# A minibinder on the helical face of an ABM domain-containing protein

The surface covered by this binder is a largely helical patch of an ABM domain-containing protein from Chytriomycetaceae. Aromatic and aliphatic side chains lie among neutral polar ones, with charged groups around them. The binder, a 77-residue minibinder, meets the patch mainly through its second helix, with support from its third.

Target sequence: MSAPPLPLHETKRDSLSNLTSAGISPILYEVNLSVPKENARDYLSYLGTFCRNAVETVEGFTHCNVFTQPKPTGLHWLSEEGDAKVYVVVQYHIASEHHMNLYLDNYQDALSKQDQNKWGFLVISRRILRLQVAI

Starting binder sequence: SEEEEEREEFEALLREFRAALAEFEAAAEDDDGDDDEREAKRIKVRILIFQLLNQFYEFDDDDEMREILLSAARRIR

The two are predicted to dock like this:
């Protein structure tokens, strides 16, 4: 699991580990998708499995949330498609900057292609959110 | 049939996993080996475990295979 000693990381890990034990993660990796309504039920079921397997195998992924959302405001071209689509948000919680970089450098291509090859739904955005304040 | 093709894909992936695991284990045994190469092999094995778990779950709900794969992931940490 752990790489050879990472003194700064281990020191920060103790503090961030307390936050992740409380369900607060320093990094959120978010994927937003547009999914045809006729596929949404099966896709959400698949995502439950996909995300569970990712959390269990990708180092540093601590948990995952999957949401649906109303059509994003301000995206004019999406407003004409809103009734035919379900907008899905996947949020992977990641334990450290090191693990986020490890994911981007080594895992992302393989995992995203597996989903893309099976379903290929439109990915609207992929965002990395770094925790600044927790209240 | 589609079921036979999916089973053949799974079995090919399982063979790839076994080969990758053997390569990692050989690299882990070499104290003078390249740490970056060893790490790359470890990650390759973890990716194959993910792919097997994801493919297997869609095909069959055998909890025993799932535990074998997760146990392998824990061993190669």
């Amino acid at each position: 699991m752990s790489a050879p000693p990472l003194p700064l990381h281990e020191t920060k890990r103790d503090s961030l580990s307390n936050l992740t034990s409380a369900g607060i993660s320093p990094i959120l990796y978010e994927v937003n998708l547009s999914v045809p309504k006729e596929n949404a039920r099966d896709y959400l079921s698949y995502l439950g499995t996909f995300c569970r397997n990712a959390v269990e195998t990708v180092e540093g992924f601590t948990h995952c949330n999957v949401f649906t959302q109303p059509k994003p405001t301000g995206l004019h071209w999406l407003s004409e498609e809103g009734d035919a689509k379900v907008y899905v948000v996947v949020q992977y919680h990641i334990a450290s900057e090191h693990h986020m970089n490890l994911y981007l450098d080594n895992y992302q291509d393989a995992l995203s292609k597996q989903d893309q090859n099976k379903w290929g739904f439109l990915v609207i955005s992929r965002r990395i959110l770094r925790l600044q304040v927790a209240i | 049939s589609e079921e036979e093709e999916e089973r053949e894909e799974f079995e090919a992936l399982l063979r790839e996993f076994r080969a990758a695991l053997a390569e990692f284990e050989a690299a882990a045994e070499d104290d003078d080996g390249d740490d970056d190469e060893r790490e790359a092999k470890r990650i390759k094995v973890r990716i194959l475990i993910f792919q097997l778990l994801n493919q297997f779950y869609e095909f069959d709900d055998d909890d025993e295979m799932r535990e074998i794969l997760l146990s392998a992931a824990r061993r190669i940490r």

All structures are computed, and every verdict on binding is a prediction rather than a measurement. Each variant is made from, and compared with, the baseline, meaning the best design so far. Mutations always refer to the binder.

## N54P

Binder N54, in helix 2, rests against target Q114. Following N54P, predicted binding to the target is greatly reduced. The variant cannot be placed reliably on the target. Proline lacks a backbone amide hydrogen and probably disrupts the main binding helix.

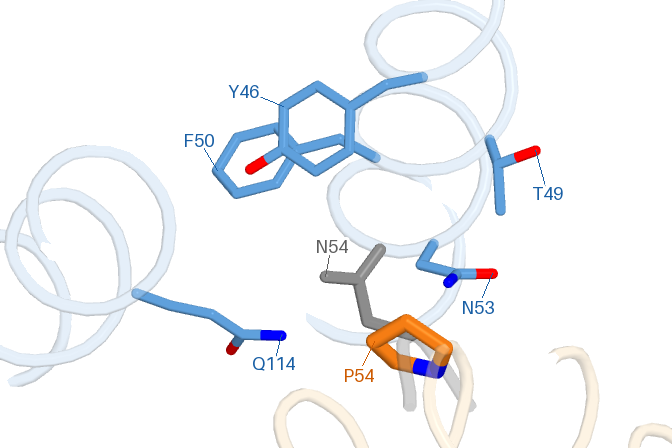
N54P, with the old side chain in gray, the new in orange, and target Y46, T49, F50, N53 and Q114 in blue. Each close-up shows one of several predicted models, with close polar atoms joined by dashes; the text counts only contacts that most of the models share.

## I43D

Binder I43, earlier in helix 2, lies against target N106 and Y107. The I43D variant shows much poorer predicted binding. Aspartate hydrogen-bonds to target N106 but gives up the packing. Although contacts appear elsewhere, binder R42 loses its salt bridge to target E59, and binder R46 its hydrogen bond to the target T57 backbone. A carboxylate is probably costly to desolvate beside the tyrosine ring.

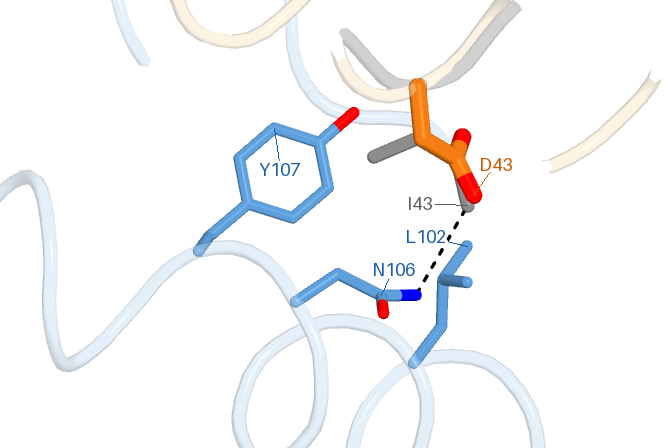
I43D with target L102, N106 and Y107.

## Q51I

Binder Q51, in helix 2, only grazes target A110 and Q114. If Q51I goes ahead, the baseline is expected to be outperformed as a binder. Isoleucine packs against target Q114, to which binder Q55 now hydrogen-bonds, while binder N54, Y57 and R66 each lose a contact. A compact nonpolar side chain may suit the methylene groups of the target glutamine. Q51I is carried forward.

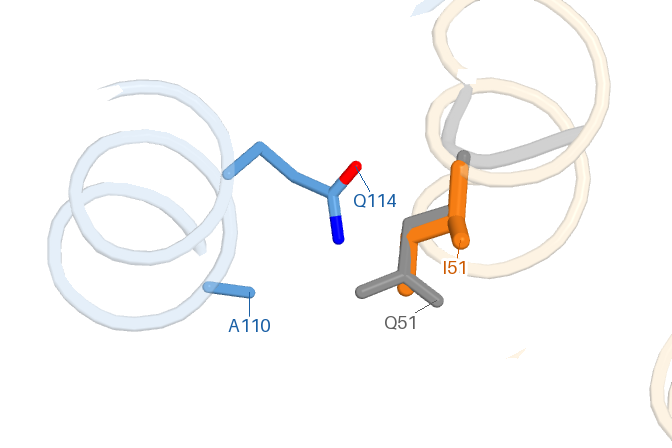
Q51I with target A110 and Q114.

## N54M and A73V

Binder N54 now brushes target Y46, F50, N53 and Q114, while binder A73, in helix 3, skims target E56 and T57. As a variant of the baseline, N54M with A73V is a stronger predicted binder. Methionine settles against target Y46, T49, F50 and N53, whereas valine still makes only glancing contact. Binder Y57 regains target T49, and binder Q55 releases target Q114.

The long, flexible methionine plausibly fills space beside the aromatic rings, but neither mutation is tested alone, so neither can take the credit. Both join Q51I in the baseline.

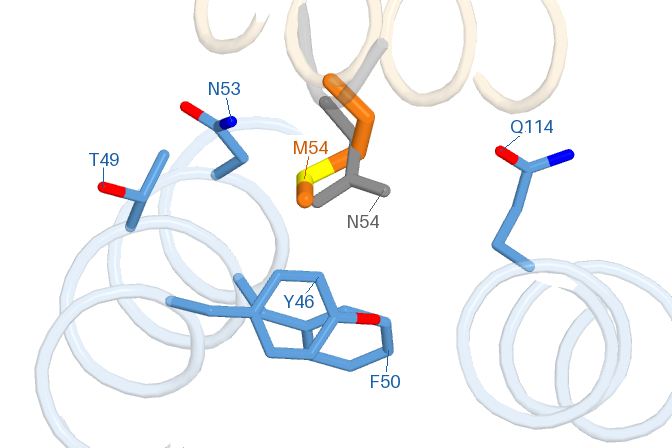
N54M with target Y46, T49, F50, N53 and Q114.

## A27L and E39R

Binder A27, in helix 1, has no persistent target contact, and binder E39, in helix 2, sits near the like charge of target E59. Predicted binding after A27L and E39R is on par with that of the baseline. Leucine stays out of contact, arginine grazes target L102, and binder I43 gains packing there. The repulsion removed may have been minor. Neither mutation is kept.

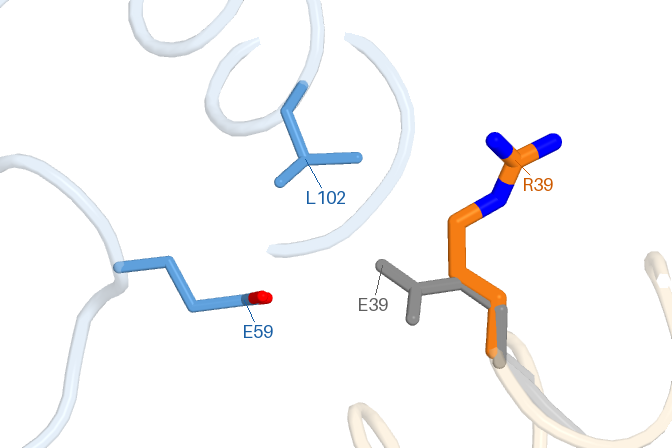
E39R with target E59 and L102.

## L14Y and D62E

Binder L14, in helix 1, and D62, in a loop, make no lasting contact with the target. Following L14Y and D62E, modelled binding is essentially unaltered. Neither replacement engages the target, which probably explains the result, and the baseline stands.

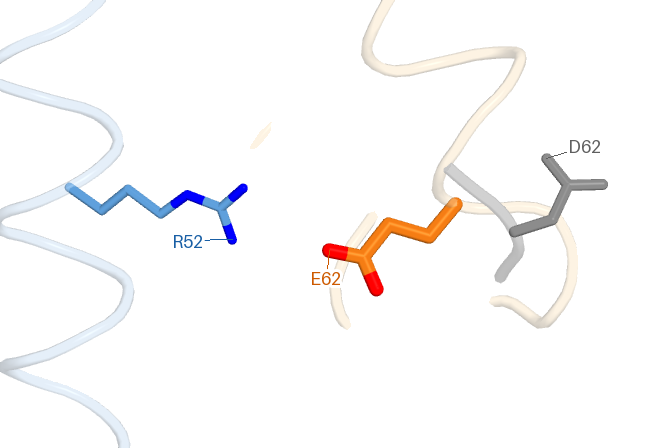
D62E with target R52.

## E58D

Binder E58, in helix 2, forms a salt bridge with target K118. The E58D variant shows about the same predicted binding. The shorter aspartate keeps the bridge, perhaps because the flexible lysine can adjust. The baseline retains glutamate.

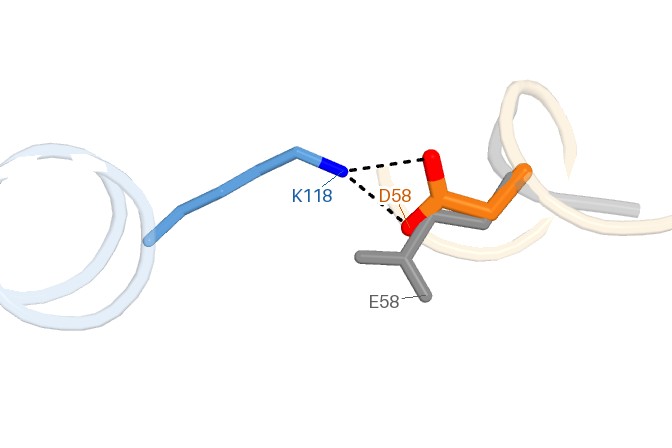
E58D with target K118.

## F50L

Binder F50, in helix 2, nestles among the target's own F50, N53, A54, T57, L111 and Q114. If F50L goes ahead, the baseline is predicted to be by far the better binder. Leucine no longer packs against target T57 or Q114, and binder I49 also loses target T57, though binder V73 gains it. Leucine is nonpolar but apparently too small to replace the ring.

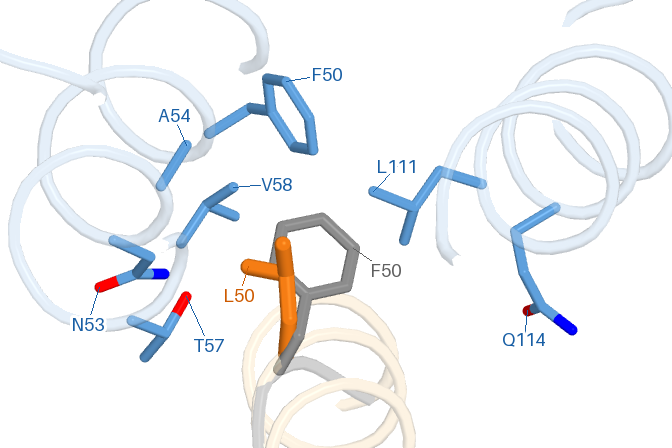
F50L with target F50, N53, A54, T57, V58, L111 and Q114.

## E58D and D62E

This pair alters binder E58, the partner of target K118, and binder D62, which has no steady partner. As a variant of the baseline, it is predicted to be an equally effective binder. Binder D58 now scarcely reaches target K118, binder E62 remains free, and binder Y57 hydrogen-bonds to the target Y46 backbone. The salt bridge may therefore contribute little. The pair is not adopted.

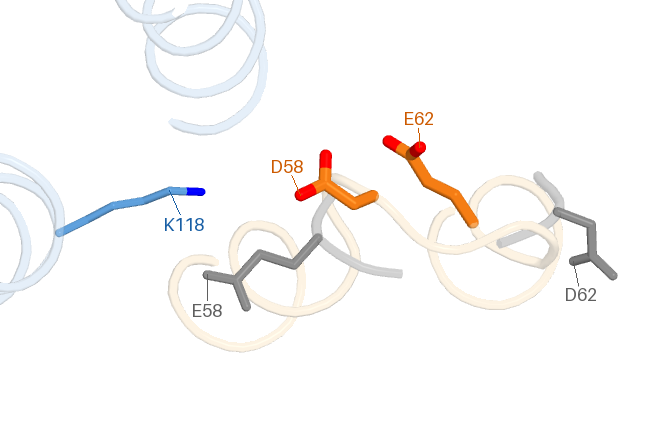
E58D and D62E with target K118.

## L53Y

Binder L53, in helix 2, leans on target N53. Predicted binding after L53Y is worse than that of the baseline. Tyrosine touches target N53 and T57 and hydrogen-bonds to target E56, but binder M54 loses target T49 and binder L70 loses target E56. The bulky ring seems to make its contacts at its neighbours' expense.

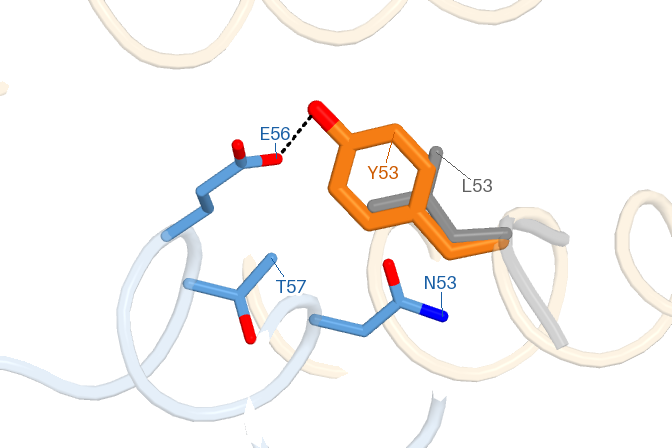
L53Y with target N53, E56 and T57.

## D36A

Binder D36, early in helix 2, has no regular target contact. Following D36A, computed binding is effectively unaltered. Alanine also lies clear of the target, so the lost charge probably matters little. The baseline stays.

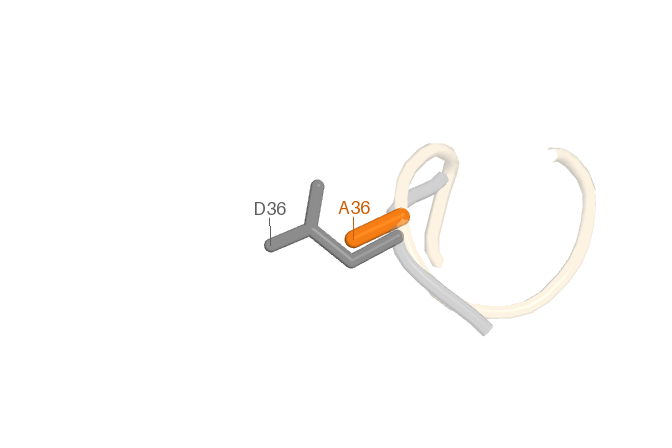
D36A, with no target residue near enough to draw.

## R38L

Binder R38, also in helix 2, lacks a stable partner on the target. The R38L variant shows essentially unchanged predicted binding. Leucine finds no partner either. Binder I43 gains target L102 while binder R42 loses its bridge to target E59, shifts that may be small or offsetting. R38L is not retained.

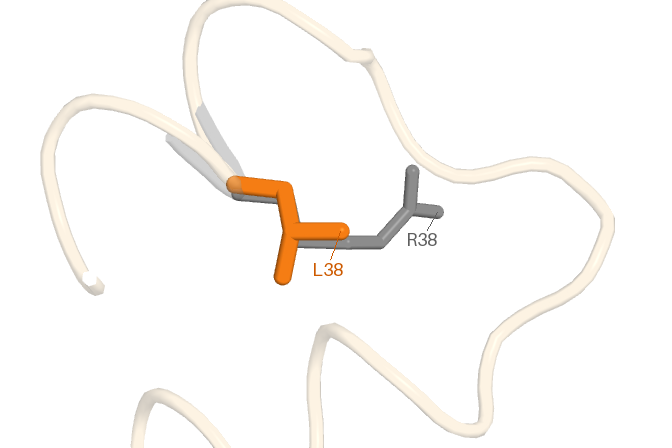
R38L, with no target residue close enough to show.

## D62E

The binder's loop residue D62, which does not consistently touch the target, is here mutated alone. If D62E goes ahead, the baseline is expected to be matched as a binder. Glutamate stays unengaged, and the hydrogen bond from binder Y57 to the target Y46 backbone appears again without evident benefit. Aspartate remains in the baseline.

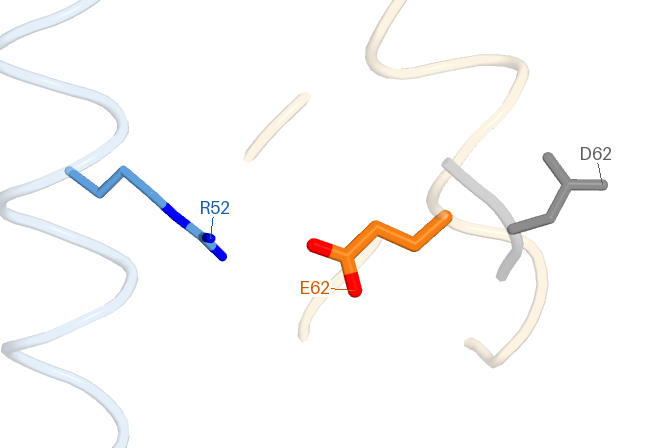
D62E with target R52.

## F50H

Histidine replaces binder F50, whose ring contacts target F50, N53, A54, T57, L111 and Q114. As a variant of the baseline, F50H is a far weaker predicted binder. Histidine keeps all of these partners except Q114 and adds a hydrogen bond to the target F50 backbone. That bond probably cannot repay the cost of burying a smaller, more polar ring.

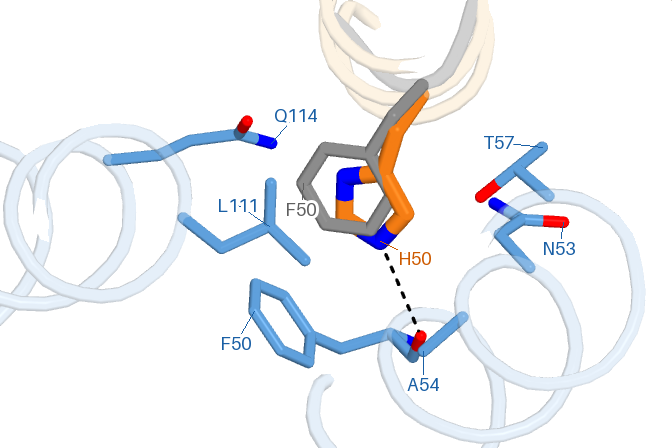
F50H with target F50, N53, A54, T57, L111 and Q114.

## F50I

Isoleucine is placed in the same cluster of target residues that surrounds binder F50. Predicted binding after F50I is far worse than that of the baseline. Isoleucine packs only against target F50, T57 and L111. Nearby packing rearranges, and binder R42 and R46 lose their polar links to the target. Like leucine, a branched aliphatic group seems unable to fill the space of a broad, flat ring.

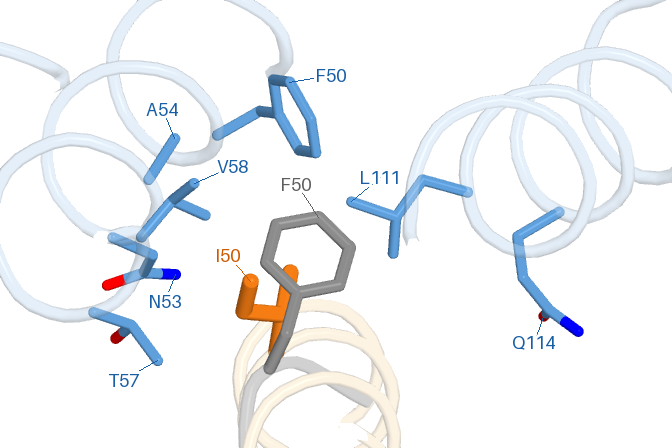
F50I with target F50, N53, A54, T57, V58, L111 and Q114.

## D31G and R74K

Binder D31, in a loop, and R74, in helix 3, have no sustained target contact. Following D31G and R74K, predicted binding is about the same. Both replacements remain outside the interface, the likely reason, and neither is kept.

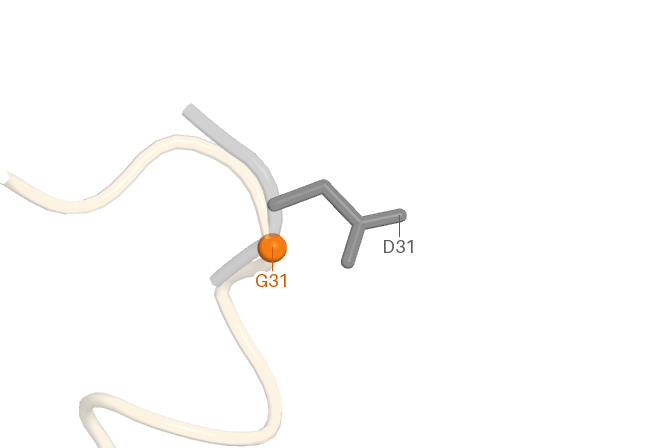
D31G, with no target residue within drawing range.

## The design with Q51I, N54M and A73V

The best design overall carries Q51I, N54M and A73V. It is predicted to bind far better than the starting design, and its interface is modelled with confidence.

Final binder sequence: SEEEEEREEFEALLREFRAALAEFEAAAEDDDGDDDEREAKRIKVRILIFILLMQFYEFDDDDEMREILLSAVRRIR

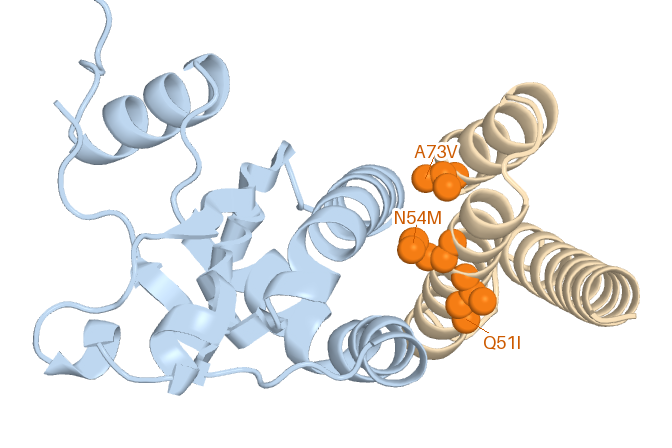
The final complex, with the target pale blue, the binder pale orange, and the side chains changed by Q51I, N54M and A73V as orange spheres.

## What this target wants from a binder

The predictions favor an unbroken second helix with a well-fitted nonpolar face. At binder position 50 they prefer the large hydrophobic ring of phenylalanine to leucine, isoleucine or histidine. Around it, they favor binder I43 against target N106 and Y107, binder I51 against target Q114, and binder L53 against target N53. Binder M54, reaching target Y46 and F50, is favored in combination with binder V73.

Salt bridges to target E56, E59 and K118 flank this core, although the latter two can each lapse with little predicted effect. Mutations away from the interface offer no evident gain. Besides replacement of binder F50, the changes that the predictions disfavor are proline at binder position 54, a carboxylate at 43 and a bulky tyrosine at 53. On this surface, a new hydrogen bond appears to be a poor exchange for well-matched nonpolar packing.